# Building a minibinder against a charged sheet

The target is an SRPBCC domain-containing protein from Paenibacillus, possibly a single domain of it. The site lies mostly on strands that display arginines, glutamines and a few nonpolar side chains. Such groups are largely content in water, so a binder must replace the hydrogen bonds it displaces while finding enough nonpolar surface to bury.

Target sequence: MEVGKTKSVGYQVGVRRTLPLTLEEAWEMIVSPRGINVWLGETSSYDFSVGANYYTREGISGEIRVLNERQNVRLTWKKEQWERASTLQIRTIEQLNGKCTISFHQENLPSTKDREEMKVRWEEVLEKLMQGI

Starting binder, 77 residues: GVDVVYDQFIKKMDSQDFTPEQELEVIFDTIEKIIDDPDISLEEKKEAVSILIKNPKSVDYPVFPSPAINALLDLLQ

Here is the predicted structure of the unmutated complex.
């Protein structure tokens, strides 16, 4: 089986970091305009609601599919040159020691090269979010 | 104590891009370590296990737990 590929979801990648944040603080980093600028980029709208479409200055487009407060957001995420959209899910997970994990999971990526690129991207995003603490 | 086992779990989970199956193996191994530790109180065991089972990265992949783990959670409340 190819690295990062599953039978039903194409290539996938996961990156996470557990941070000295409360659940609410971690969630705000994901849904606030400042946080959205970090992980998604400058976008057409910061009013995330299920069914909303977005596009970014970089040329990323998609739709918000799921939004569960203090749990997860799931959206489609597509570069212009890709034939189809990937699915990105961001979770906040309250951990035993009072810290909170922020988790990025992306599925339906077109290639192993794209998977490795996305891994680096989300690692950099998490580093930038951590710097804003 | 439970803090040491839990910190080791977090370090493992944050260090690698595990497959869903590998992730579950780490979670279950951690649960077993906590449950089997006589120095961890029942209250600490219940709290730790209840949080550990939330850690799988995909909400659409909720692979919980053998009937044995479910039975154990019922005993712990």
């Amino acid at each position: 089986m190819e690295v990062g590929k599953t039978k039903s979801v194409g290539y996938q990648v996961g990156v996470r970091r557990t941070l000295p944040l409360t659940l609410e603080e971690a969630w705000e980093m994901i849904v606030s305009p400042r946080g959205i600028n970090v992980w998604l980029g400058e976008t057409s709208s910061y009013d995330f609601s299920v069914g909303a479409n977005y596009y970014t200055r970089e040329g990323i487009s998609g739709e918000i599919r799921v939004l569960n407060e203090r749990q997860n957001v799931r959206l489609t995420w597509k570069k212009e040159q890709w034939e189809r959209a990937s699915t990105l899910q961001i979770r906040t997970i309250e951990q035993l020691n009072g810290k909170c994990t922020i988790s990025f999971h992306q599925e339906n990526l077109p290639s192993t090269k794209d998977r490795e690129e996305m891994k680096v991207r989300w690692e950099e995003v998490l580093e930038k979010l951590m710097q804003g603490i | 104590g439970v803090d040491v086992v839990y910190d080791q779990f977090i370090k493992k989970m944050d260090s690698q891009d595990f497959t869903p199956e590998q992730e579950l193996e780490v979670i279950f191994d951690t649960i077993e370590k906590i449950i089997d530790d006589p120095d961890i109180s029942l209250e600490e065991k219940k709290e730790a296990v209840s949080i550990l089972i939330k850690n799988p990265k995909s909400v659409d992949y909720p692979v919980f737990p053998s009937p044995a783990i479910n039975a154990l959670l019922d005993l712990l409340q």

Every structure and binding outcome here is computed, and none is measured. Each mutant is made from the baseline, the best design so far, and compared with it.

## Helix 1 and the strands

The first mutant is Y6W+M13D+P56R. Binder Y6 hydrogen-bonds to target Q95 and rests on L96, binder M13 lies against target R16, and the backbone of binder P56 bonds to target R91. The replacements are predicted to render the binder far less potent. No reliable pose emerges, so the contacts cannot identify a culprit, and the starting design remains the baseline.

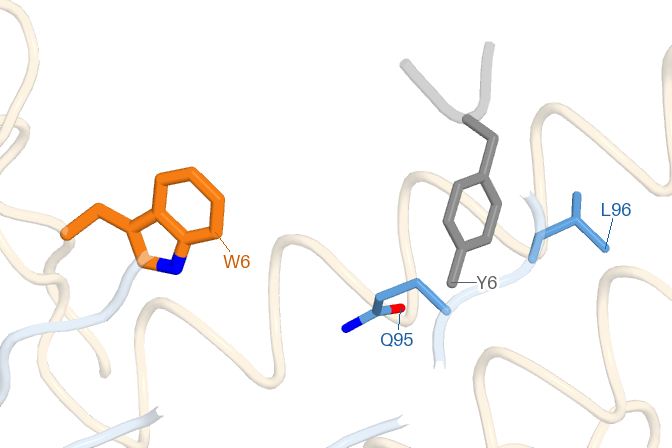
Y6W near target Q95 and L96, laid onto the earlier pose, with the old side chain gray, the new one orange and target residues blue. These views use one predicted model apiece and draw its polar contacts as dashes; some don't hold up in repeat predictions, and the text doesn't count them.

## The loop after helix 1

In D17E+E32D+P62D, only binder D17 starts with steady contacts: a hydrogen bond to the backbone of target G14 and a salt bridge to R115. The predicted affinity exceeds the baseline's, and this mutant becomes the baseline. Binder E17 keeps both contacts, packs against target G14 and adds a salt bridge to K119. The other two positions still make no steady contact, so glutamate's longer reach is the likeliest explanation.

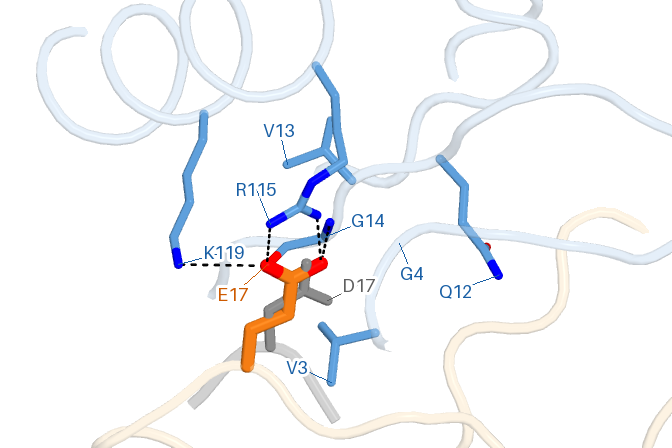
D17E beside target G14, R115 and K119.

E17N+E47R+V59A changes that glutamate, along with binder E47, which lies against target L96, and binder V59, against target R74. The resulting binder is predicted to underperform the baseline badly. It has no dependable pose, though losing the charge that pairs with two basic residues could plausibly contribute.

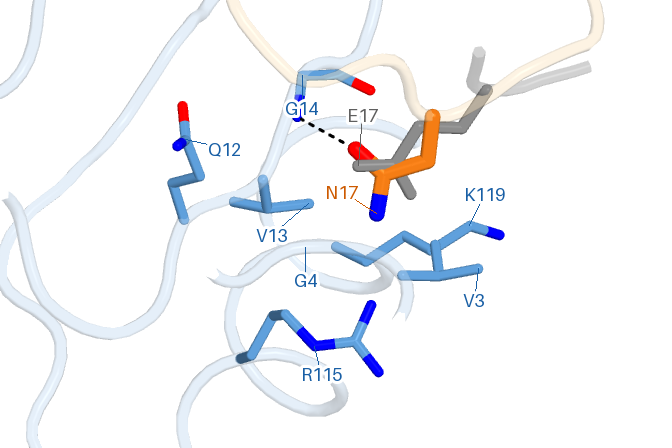
E17N beside target G14, R115 and K119.

E17V+K54R+N55L alters the same glutamate, binder K54, whose backbone bonds to target R91, and binder N55, which hydrogen-bonds to target R16 and Q95. These replacements render the binder far less potent in the prediction, again without a credible pose. Valine and leucine cannot form side-chain hydrogen bonds, which may be costly on this polar surface.

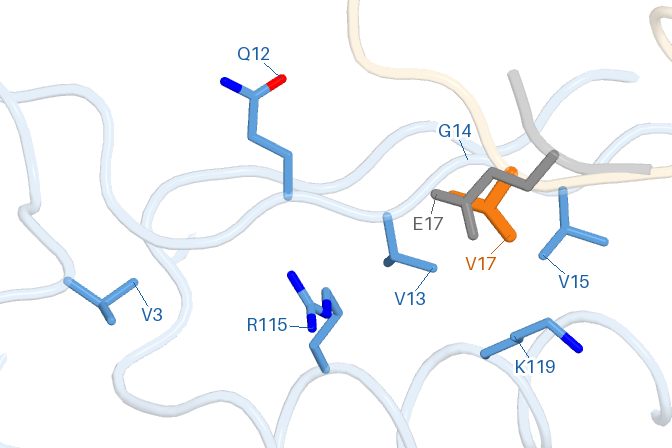
E17V beside target G14, R115 and K119.

E17D+S58Q+Y61K returns position 17 to aspartate. Binder S58 only grazes target Q89 and H105, and binder Y61 has no steady partner. The computed affinity trails the baseline's. In a shifted pose, binder Q58 meets target H105 and E107, while binder D17 holds target G14 but loses both salt bridges. This suggests that length matters as well as charge.

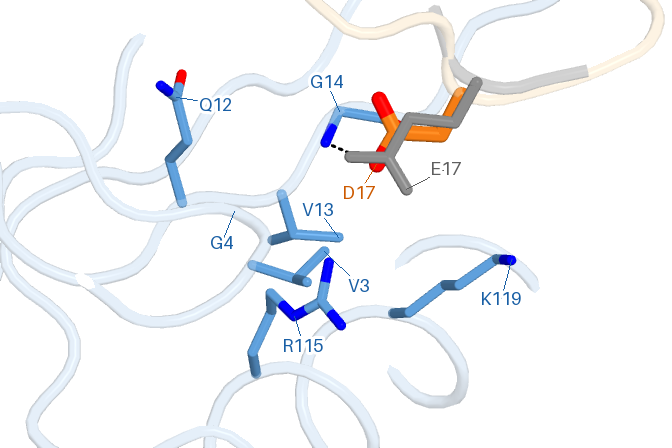
E17D beside target G14, R115 and K119.

## Where helices 1 and 3 meet the sheet

Y6V+E47N+Y61L changes binder Y6, on target Q95 and L96, binder E47, also on target L96, and the unpartnered binder Y61. This binder is expected to fall far below the baseline. The pose shifts, binder V6 loses target Q95, and binder N47 hardly reaches target L96. The shorter side chains probably leave this patch poorly covered.

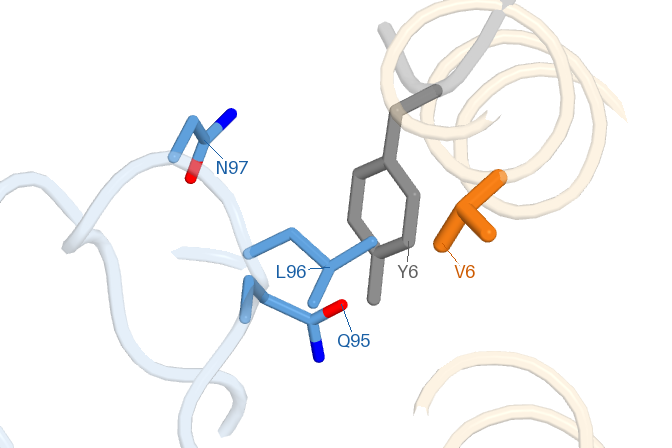
Y6V near target Q95, L96 and N97.

Next comes D14H+E21W+E47K. Binder D14 forms a salt bridge with target R16, packs on R17, and hydrogen-bonds to both backbone and side chain of T18. Binder E21 brushes target M1, and binder E47 lies on target L96. The replacements are predicted to render the binder much less potent, and no trustworthy pose results. Removing three acids from a binder facing so many arginines is a possible cause.

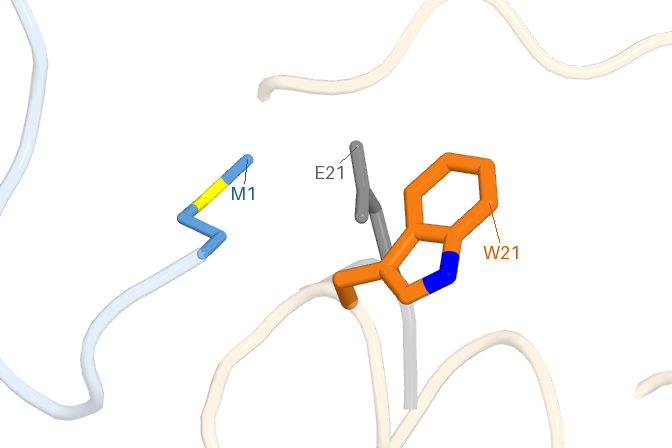
E21W near target M1, laid onto the earlier pose.

D14Y+E21Q+Y61F revisits binder D14 and E21, with those same contacts, and the unpartnered Y61. Its modelled affinity trails the baseline's by a wide margin. The pose is again uncertain, but D14 has the most contacts to lose and is the natural suspect. The baseline remains D17E+E32D+P62D.

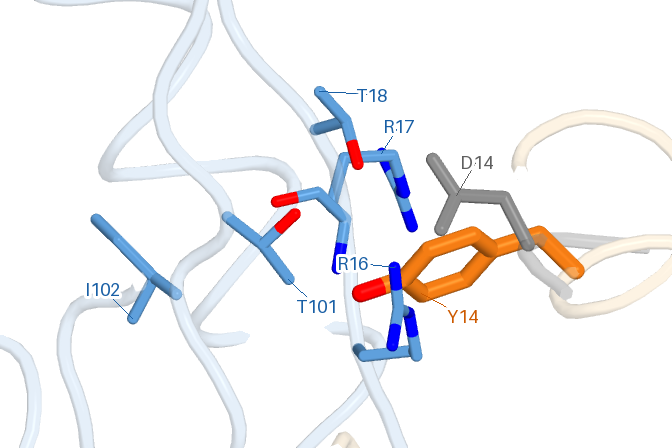
D14Y near target R16, R17 and T18, laid onto the earlier pose.

## Along helix 3

In P56A+S58Q+V63F, the backbone of binder P56 starts bonded to target R91, binder S58 grazes target Q89 and H105, and binder V63 has no steady contact. This binder is predicted to outbind the baseline and takes its place. Neither A56 nor F63 holds a steady contact, but the pose shifts and binder Q58 bonds to the backbones of target Q71 and T92. Binder E23 gains salt bridges to target R16 and R91, and binder D3 bonds to target N97, while a few older contacts lapse. S58Q also appeared in a mutant predicted to be weaker, so the gain may depend on the overall reseating.

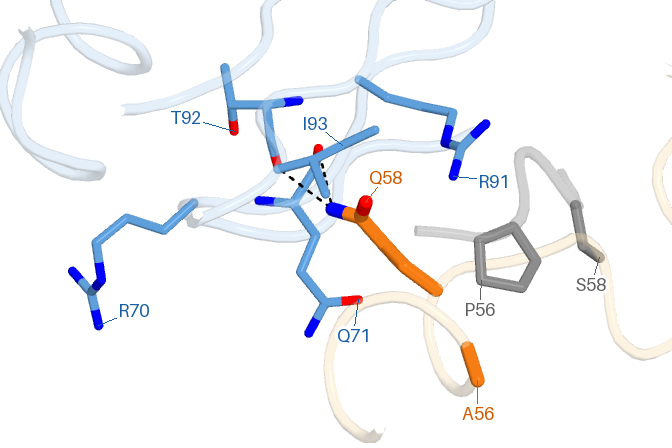
S58Q and P56A near target Q71, R91 and T92, with the old binder laid onto the new pose.

K11E+D60L+Y61R changes three binder residues that lack steady target contacts. The replacements render the binder more potent in the prediction, and it becomes the baseline. Of the three, only R61 even brushes the target, at Q71, so their own contacts do not explain the gain. The effect may be indirect, since binder F18 acquires a backbone-to-backbone hydrogen bond with target G14.

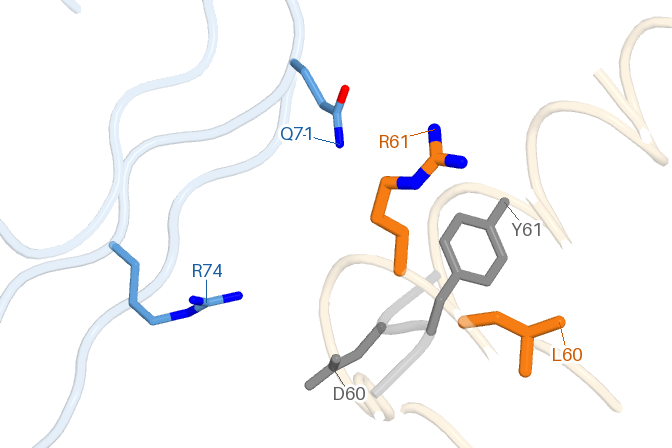
Y61R and D60L near target Q71 and R74.

## Around the central arginines

D3E+I10Q+E23D alters binder D3, bonded to target N97, binder I10, packed on target T18 and Q95, and binder E23, paired with target R16 and R91. The predicted affinity falls far short of the baseline's. In a shifted pose, binder E3 scarcely reaches target N97, binder Q10 loses target Q95, and binder D23 loses target R91. Binder D14 also loses its salt bridge. Keeping an acid's charge is apparently not enough, although I10Q may share the blame.

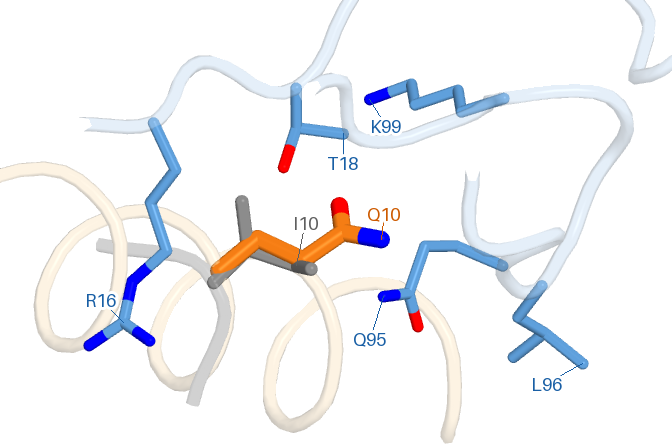
I10Q near target T18, Q95 and L96.

D14Y+Q16Y+R61E changes binder D14, still tied to target R16, R17 and T18, and binder Q16 and R61, which brush target G14 and Q71 respectively. This binder is expected to underperform the baseline severely. Binder Y14 holds only target R17, Y16 has no steady partner, and binder F18 lets go of target G14 and V15. A new salt bridge from binder E61 to target R91 seemingly cannot compensate.

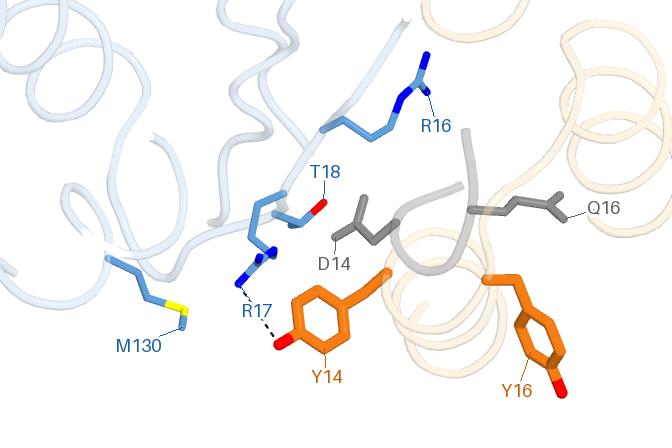
D14Y and Q16Y near target R16, R17 and T18.

In Y6H+V59W+D62Q, binder Y6 starts on target Q95 and L96, and binder V59 grazes target R91. Binder D62, once idle, by now hydrogen-bonds to target Q71 and N72, bonds through its backbone to R74 and Q89, and forms a salt bridge with R91. The replacements are predicted to render the binder far less potent. H6 and W59 keep their predecessors' contacts, but binder Q62 loses the salt bridge and several hydrogen bonds, and binder F18 leaves target H105. The lost charge is the likeliest cause.

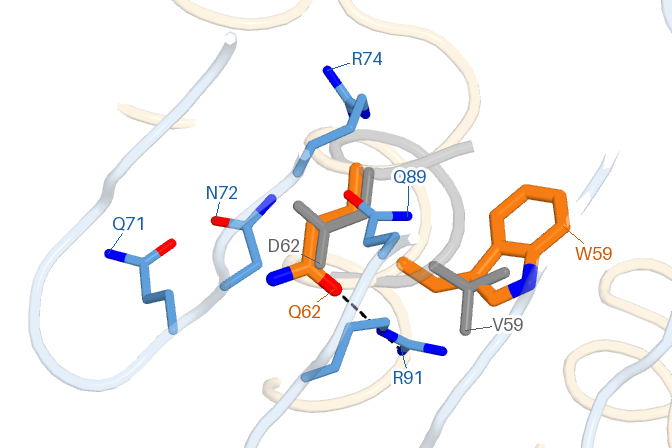
D62Q and V59W near target Q71, N72, R74, Q89 and R91.

M13A+F18L+S41T changes binder M13, on target R16, and binder F18, which bonds to the backbone of target G14 and packs across G14, V15, R16 and H105. Binder S41 has no steady contact. The computed affinity trails the baseline's. Binder A13 still meets target R16, but the pose shifts, L18 holds nothing steadily, and binder E17 loses its salt bridge to target R115. A flat ring probably covers this stretch of sheet better than leucine does.

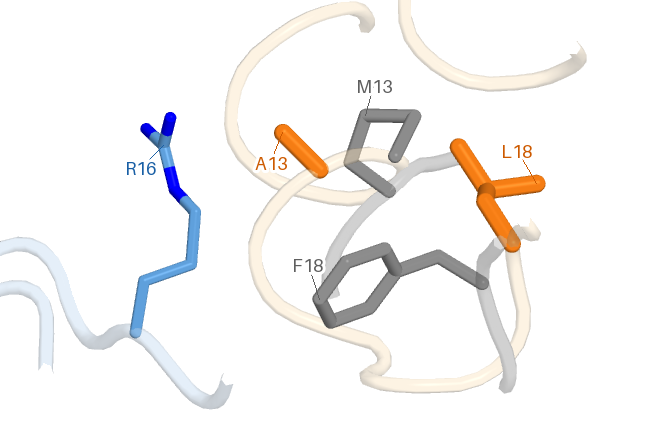
F18L and M13A near target R16, with the old binder laid onto the new pose.

I10Y+V59E+F63S alters binder I10, on target T18 and Q95, binder V59, grazing target R91, and binder F63, which now packs on target R91 and H105. This binder is predicted to do far worse than the baseline and has no reliable pose. Crowding at position 10 or lost packing at 63 could each contribute.

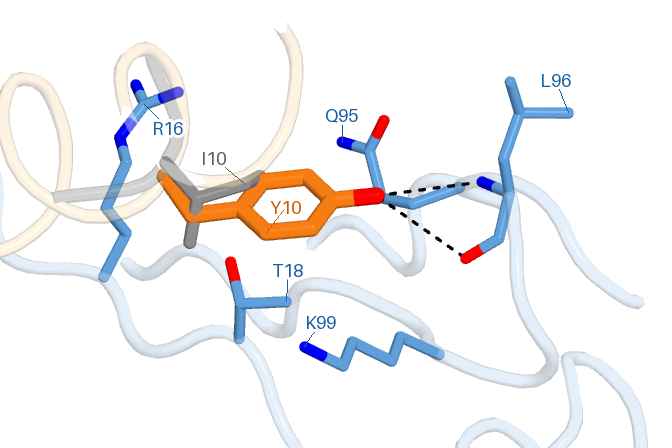
I10Y near target T18, Q95 and L96.

D14Y+V59T+R61Q replaces binder D14, with its hold on target R16, R17 and T18, and the lightly touching binder V59 and R61. The replacements are expected to render the binder much less potent. Binder Y14 merely packs on target R17, T59 and Q61 lack steady contacts, and binder F18 again loses its backbone bond. The repeated pattern suggests that D14 also helps seat the neighbouring loop.

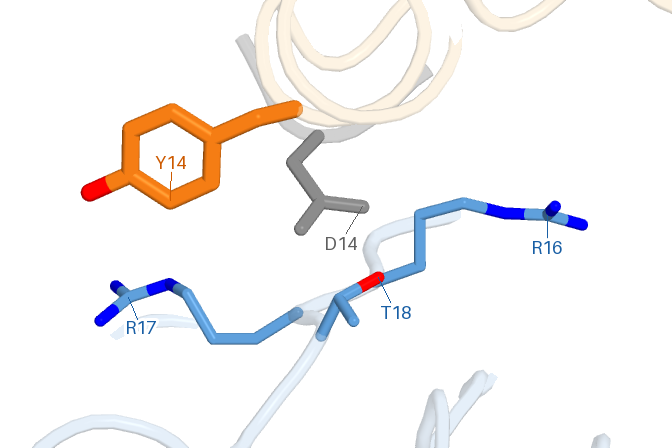
D14Y near target R16, R17 and T18.

## The assembled interface

The best design carries D17E+E32D+P62D, P56A+S58Q+V63F and K11E+D60L+Y61R. It is predicted to bind far better than the starting design, with a confidently modelled interface.

Final binder: GVDVVYDQFIEKMDSQEFTPEQELEVIFDTIDKIIDDPDISLEEKKEAVSILIKNAKQVLRDFFPSPAINALLDLLQ

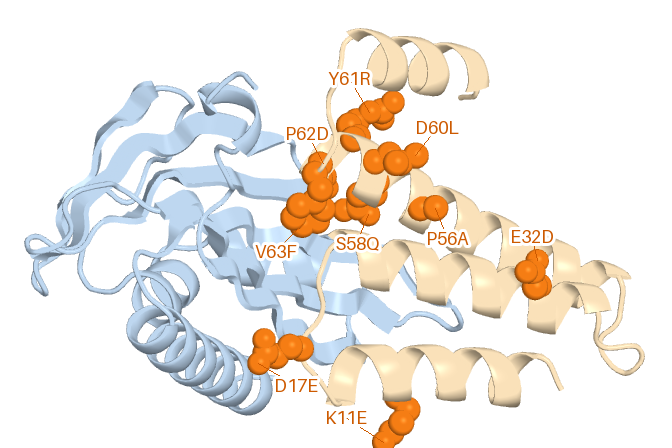
The final complex, with the target pale blue, the binder pale orange and side chains that differ from the start as orange spheres.

The predictions favor acids of the right length facing the target's basic residues: binder D14 at target R16 and T18, binder E17 at target R115 and K119, binder E23 between target R16 and R91, and binder D62 at target R91. Packing comes from binder Y6, I10, E47 and I51 around target Q95 and L96, and from the rings of binder F18 and F63 near target H105. Binder D3, N55 and Q58 add hydrogen bonds.

Because replacements always came in threes, each preference is an inference. On balance, the predictions argue against neutralizing or shortening those acids, placing a ring at binder position 14, making position 10 polar or bulky, and shrinking the aromatic side chains at 6, 18 and 63.